The target was the bacterial large ribosomal subunit protein uL18.

Target sequence: MRADAKRAARVRRHGRVRKKVSGTADRPRLAVYRSNRHIYAQLVDDGAARTLASASDLALAEGDKKVRAKQVGATLAERARAAGVDRAVFDRGGRLYHGRVKELADGAREGGLHI

Starting nanobody, numbered sequentially along the chain: QVQLVESGGGLVQAGGSLRLSCAASGYTRSLIFQGWFRQAPGKEREGVAAMFKENKFILYADSVKGRFTISRDKGKNTVYLQMDSLKPEDTATYYCAALVDDDHEFPEEHWGQGTQVTVSS

All structures and binding outcomes here were computed, not measured.

## Mutant 1: F106N/E108F

In CDR3, Phe106 lay against target Arg34, and Glu108 made no stable contact. The model indicated that F106N/E108F strengthened the interface. Asn106 hydrogen-bonded to target Arg100, and Phe108 rested on target Asn36. Either new contact may have helped, and this mutant became the reference.

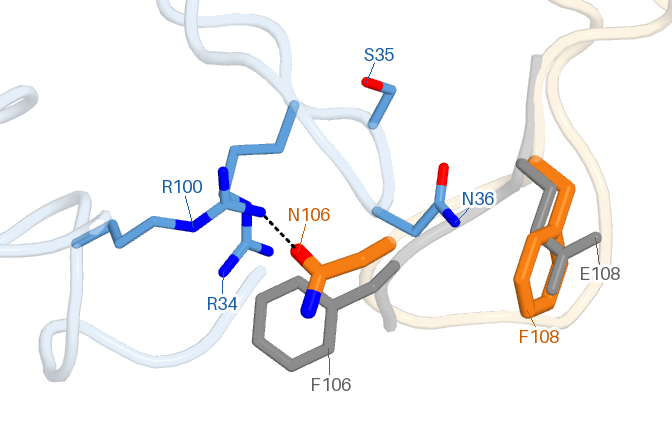
F106N/E108F near target Arg34, Asn36 and Arg100, with old side chains gray, new ones orange and target residues blue. The close-ups each come from a single predicted structure, whose polar contacts are dashed; only those that persist from model to model count as bonds in the text.

## Mutant 2: E54L/N55T

In CDR2, Glu54 formed a salt bridge with target Arg29 and a hydrogen bond with Tyr33, while Asn55 only grazed the target around Gln42 and Thr51. With E54L/N55T, the predicted complex was far weaker. The binder could not be placed reliably, plausibly because leucine can form neither of the glutamate's polar bonds.

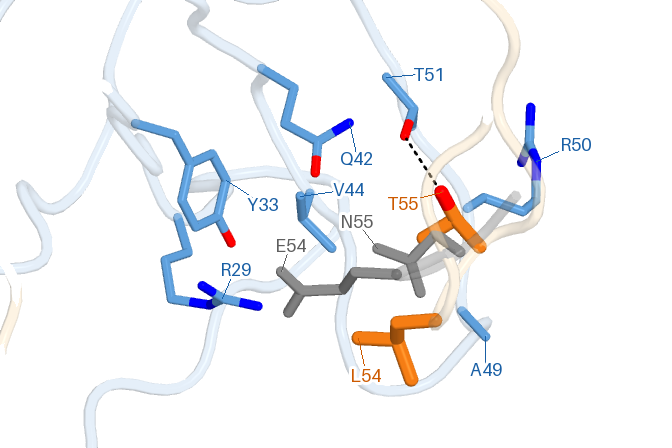
E54L/N55T near target Arg29, Tyr33, Gln42 and Thr51.

## Mutant 3: F33H/L59I

Phe33 in CDR1 and Leu59 in CDR2 both contacted target Tyr40. F33H/L59I was flagged for a possible large loss of affinity. No dependable binding geometry emerged. A more polar ring and a differently branched chain may have disrupted the hydrophobic fit around that tyrosine.

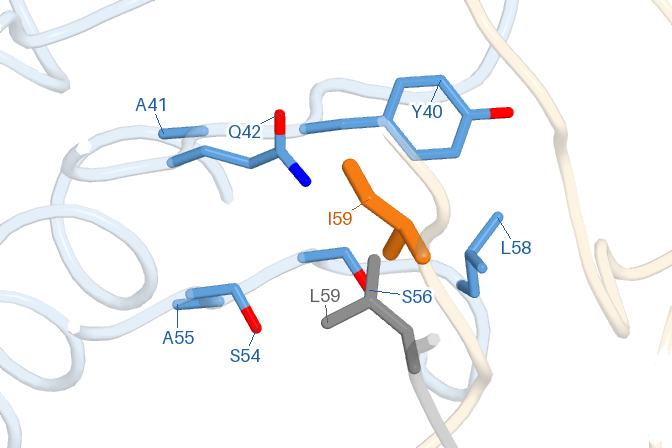
L59I near target Tyr40, Ser56 and Leu58.

## Mutant 4: N55T/E105G

Asn55 sat loosely against the target, whereas Glu105 in CDR3 held target Arg34 through a salt bridge and a backbone hydrogen bond. According to the model, N55T/E105G weakened the interface. Thr55 met target Ala49 and Arg50 and hydrogen-bonded to Thr51, but Gly105 made no lasting contact. The binder's Asp101 and Asn106 also lost their bonds to target Arg95 and Arg100, suggesting that Glu105 helped anchor the loop.

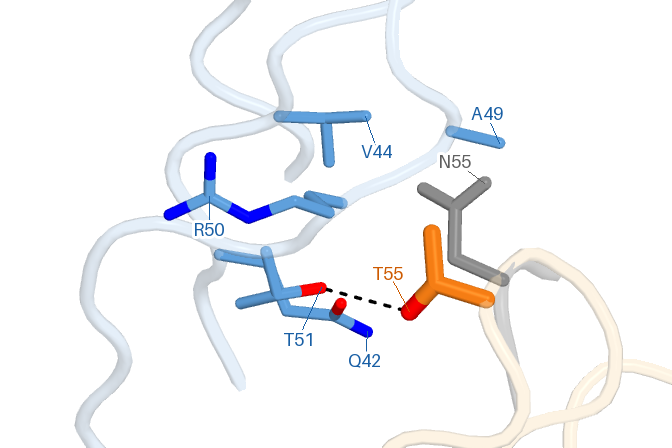
N55T near target Ala49, Arg50 and Thr51.

## Mutant 5: F33W/P107N

Phe33 leaned on target Tyr40, and Pro107 in CDR3 shared a backbone hydrogen bond with target Asn36. When F33W/P107N was introduced, the modelled complex was weaker. Trp33 still reached the tyrosine, but Asn107 bonded to the backbone of target Arg34 instead of Asn36. Removing the rigid proline may have altered the loop's shape, although the bulkier tryptophan could also have contributed.

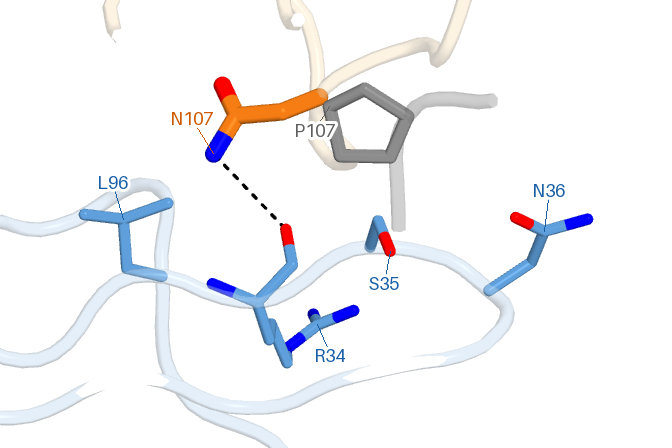
P107N near target Arg34, Ser35 and Asn36.

## Mutant 6: N55R/P107Q

This mutant replaced the lightly engaged Asn55 and the proline bonded to target Asn36. The prediction for N55R/P107Q was a large drop in affinity. Arg55 paired with target Asp46 but approached the positively charged Lys20 and Arg29. Gln107 engaged target Arg34, while the Glu105 salt bridge and Asn106 hydrogen bond disappeared. Repulsion and loop rearrangement were both plausible causes.

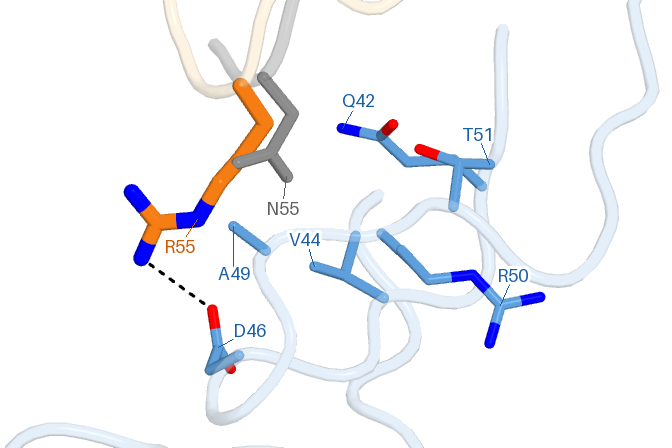
N55R near target Gln42, Val44 and Asp46.

## Mutant 7: R29S/E54R

The binder's Arg29, in CDR1, had no persistent contact, while Glu54 bonded to the target's Arg29 and Tyr33. The model found that R29S/E54R greatly weakened the interface. The binding position became uncertain, probably because the charge reversal at 54 set one arginine against another.

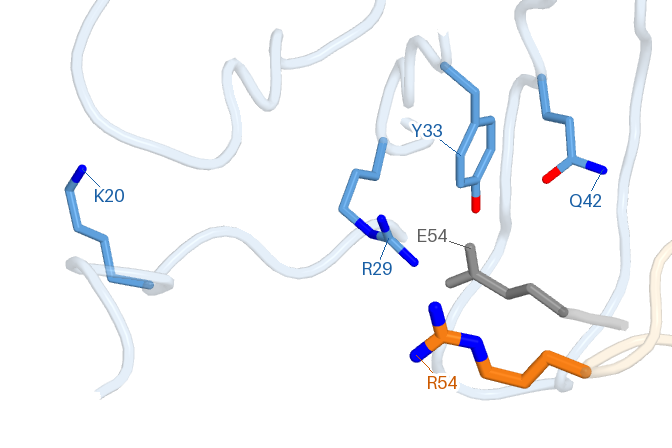
E54R near target Lys20, Arg29 and Tyr33.

## Mutant 8: F52L/D103S

Phe52 in CDR2 lay against target Tyr33 and Tyr40, and Asp103 in CDR3 brushed target Lys6 and Arg10. With F52L/D103S, the computed complex was much weaker. No reliable arrangement was found. The mutant lacked both a ring against the tyrosines and an acid near basic residues, and either could have mattered.

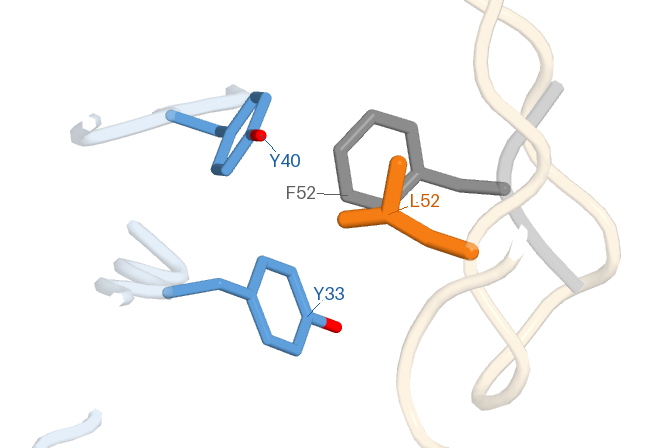
F52L near target Tyr33 and Tyr40.

## Mutant 9: N55T/F57H

Asn55 made only glancing contacts, while Phe57, also in CDR2, covered target Tyr33, Gln42, Thr51 and Ser54. N55T/F57H was flagged for a possible gain in affinity. Thr55 hydrogen-bonded to target Gln42 and nestled against it and Val44. His57 gave up target Tyr33 but kept the other contacts and added a hydrogen bond to Ser54. Side chains able to both pack and hydrogen-bond seemed to suit these largely polar strands, though the substitutions were not tested separately. This mutant became the reference.

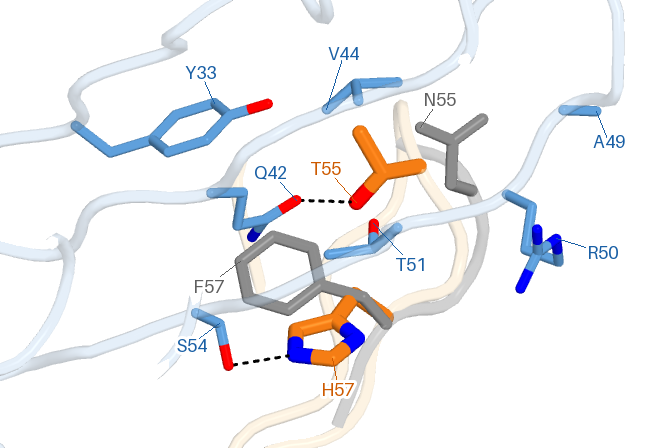
N55T/F57H near target Gln42, Val44, Thr51 and Ser54.

## Mutant 10: I32V/N106G

Ile32 in CDR1 contacted target Tyr33, and Asn106 hydrogen-bonded to target Arg100. In the model, I32V/N106G weakened the interface sharply. Val32 still touched the tyrosine, but the binder's Phe52 and Glu54 lost hold of it, and Gly106 had no stable partner. The smaller side chains may have loosened both sites.

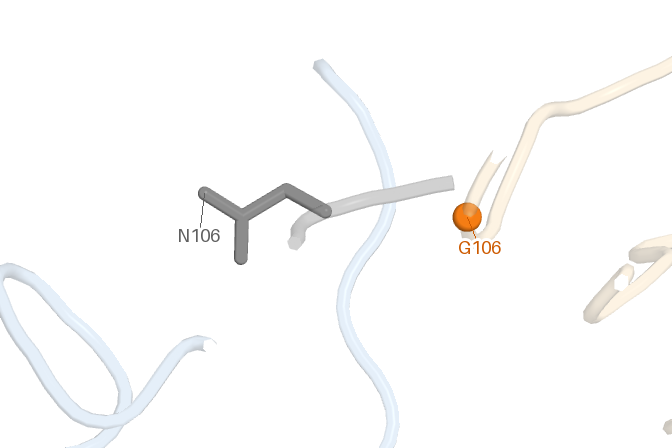
N106G, with the earlier binder superimposed on the new pose.

## Mutant 11: F33L/L99I

Phe33 rested on target Tyr40, and Leu99 in CDR3 on target Ser35. When F33L/L99I was introduced, the predicted complex was far weaker. Both contacts survived, and Ile99 also reached the tyrosine. However, Thr55 and His57 no longer packed against target Gln42, and Glu105 lost its salt bridge. The altered side-chain shapes may have shifted the binder's seating.

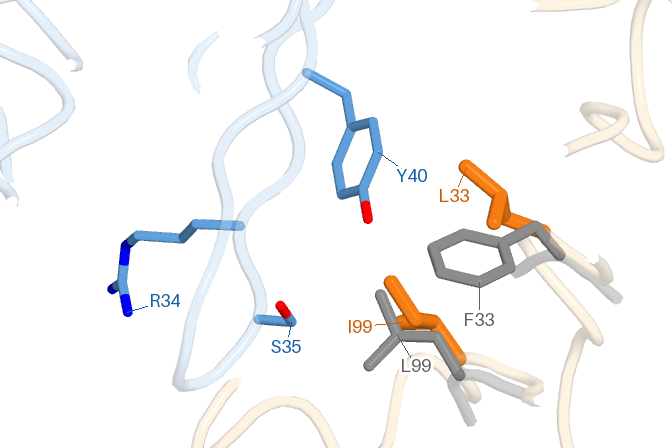
F33L/L99I near target Arg34, Ser35 and Tyr40.

## Mutant 12: L99V/H104R

In CDR3, Leu99 contacted target Ser35, while His104 skimmed target Arg10 and Arg95. L99V/H104R carried a predicted large loss of affinity. The binder could not be positioned with confidence. Valine, shorter than leucine and β-branched like isoleucine, may have fitted poorly at 99.

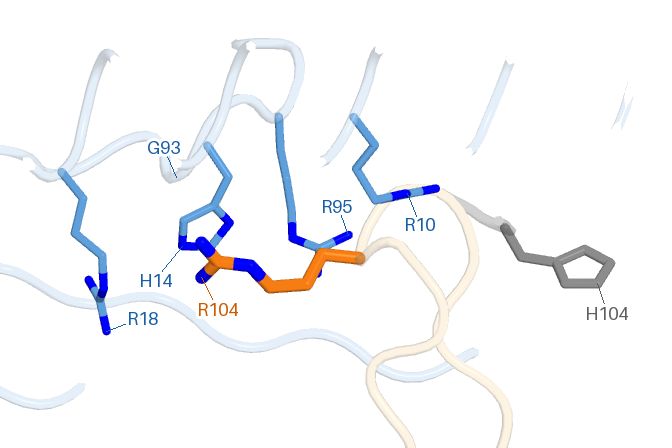
H104R near target Arg10 and Arg95, with the mutant superimposed on the earlier design's pose.

## Mutant 13: H104R/P107E

His104 lay at the interface's edge, and Pro107 bonded to the backbone of target Asn36. The model indicated that H104R/P107E weakened the interface. Arg104 found no steady partner. Glu107 kept the backbone bond and formed a salt bridge with target Arg34, but Glu105 lost its own, and Asn106 and Phe108 lost their contacts. The new acid seemed to displace existing interactions.

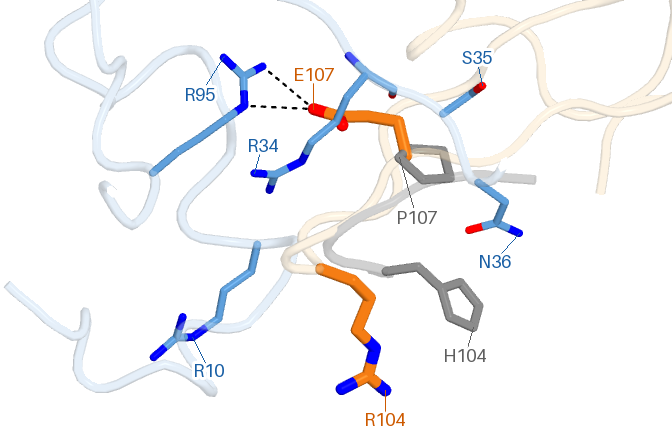
H104R/P107E near target Arg34, Asn36 and Arg95.

## Mutant 14: H57A/P107E

His57 contacted target Gln42, Thr51 and Ser54, and Pro107 held target Asn36. With H57A/P107E, the modelled complex was much weaker. Ala57 retained only target Thr51, Glu107 made marginal contact, and Asn106 and Phe108 again disengaged. The steeper decline than with H104R/P107E suggested that the ring at 57 mattered.

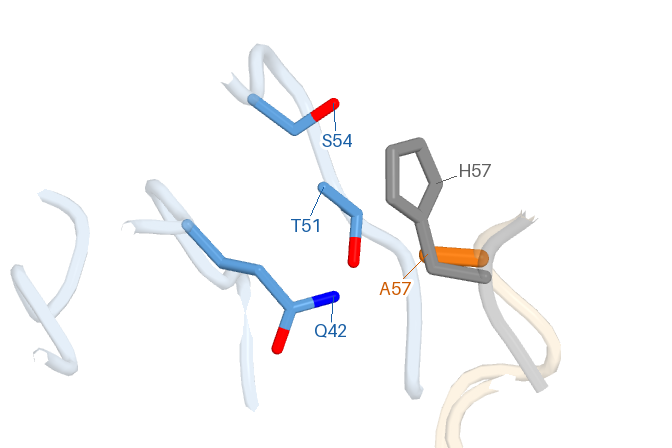
H57A near target Gln42, Thr51 and Ser54.

## Mutant 15: R29S/H104R

The binder's Arg29 had no regular partner, and His104 only brushed target Arg10 and Arg95. R29S/H104R was flagged as probably neutral for predicted affinity. Ser29 remained unengaged, and Arg104 grazed target Arg95. This tolerance pointed to E54R, L99V and P107E as the likelier causes of the losses in mutants 7, 12 and 13. The reference was kept.

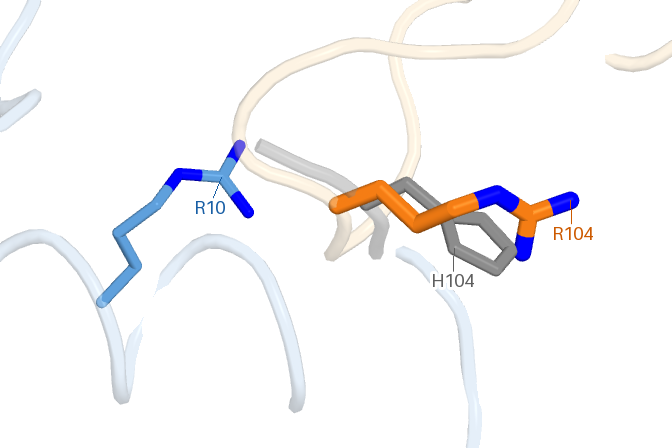
H104R near target Arg10.

## Mutant 16: E54G/N106R

Glu54 bonded to target Arg29 and Tyr33, and Asn106 to target Arg100. According to the model, E54G/N106R severely weakened the interface. Gly54 made no stable contact, Arg106 pressed against the like-charged target Arg34, and Glu105 lost its salt bridge. Removing an acid and adding a base probably both worked against this arginine-rich surface.

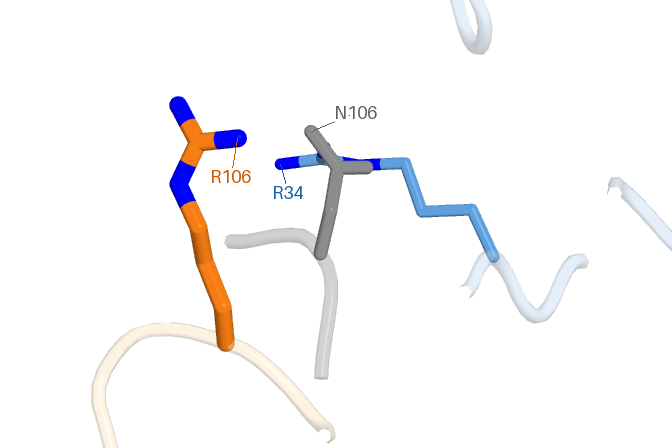
N106R near target Arg34, with the earlier binder superimposed on the new pose.

## Mutant 17: H104W/P107Q

His104 sat loosely near target Arg10 and Arg95, and Pro107 bonded to target Asn36. When H104W/P107Q was introduced, the computed complex was weaker. Trp104 reached target His14, and Gln107 bonded to the backbone of target Arg34. The Glu105 salt bridge and the Asn106 and Phe108 contacts were lost, again suggesting that proline organized this loop.

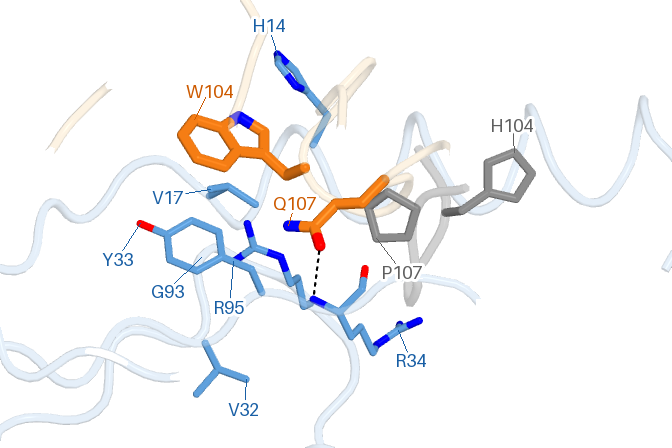
H104W/P107Q near target His14, Arg34 and Arg95, with the earlier binder superimposed on the new pose.

## Mutant 18: F108M/E109D

In CDR3, Phe108 rested on target Asn36, while Glu109 hydrogen-bonded to target Ser35 and lay against Arg37. F108M/E109D was flagged for a possible loss of affinity. Met108 made no lasting contact, Asp109 only skimmed the target, and bonds from binder residues 105 to 107 were lost. The loop may have needed the flat ring, the longer acid or both.

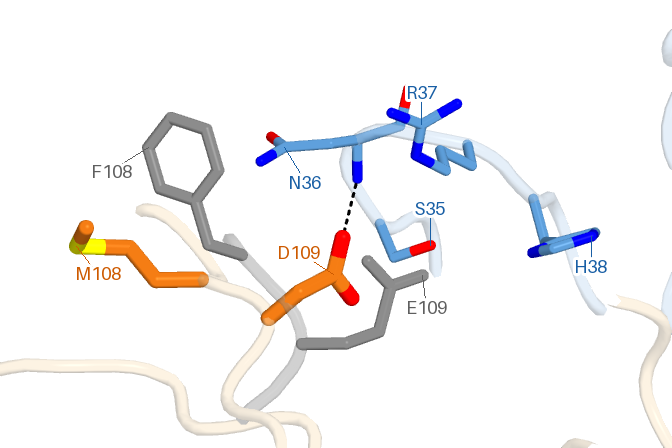
F108M/E109D near target Ser35, Asn36 and Arg37.

## Final design and target preferences

The best design was mutant 9, which carried N55T/F57H/F106N/E108F. It was predicted to bind far better than the starting nanobody, with a confidently modelled interface.

Final sequence: QVQLVESGGGLVQAGGSLRLSCAASGYTRSLIFQGWFRQAPGKEREGVAAMFKETKHILYADSVKGRFTISRDKGKNTVYLQMDSLKPEDTATYYCAALVDDDHENPFEHWGQGTQVTVSS

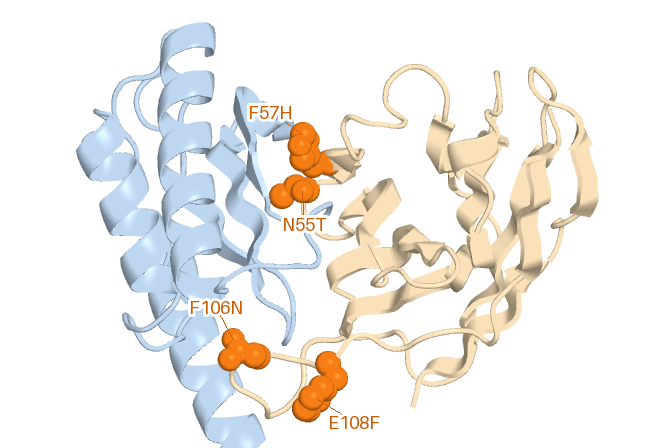
The final complex, with the target pale blue, the binder pale orange and side chains that differ from the start as orange spheres.

The predictions favored hydrophobic cover for target Tyr33 and Tyr40, supplied by the binder's Ile32, Phe33, Phe52 and Leu59, with Leu99 against target Ser35. Beside this patch, they favored an acid at 54 for target Arg29, and threonine at 55 with histidine at 57 for target Gln42 and Ser54. Framework Phe37, Glu44 and Gly47 also contacted the target but were never varied.

In CDR3, the preferred arrangement set Asp101, Asp103 and Glu105 against target Arg95, Arg7 and Arg34, respectively, and the neutral Asn106 against target Arg100. Pro107, Phe108 and Glu109 followed the target loop from Ser35 to Arg37. Binder positions 29 and 104 appeared tolerant.

The predictions disfavored arginine at 54, 55 or 106, removal of the acids at 54 and 105, replacement of Pro107, and even conservative changes around the tyrosines. Because substitutions were tested in pairs, these preferences were firmest where a position was varied repeatedly, as at 33, 54 and 107.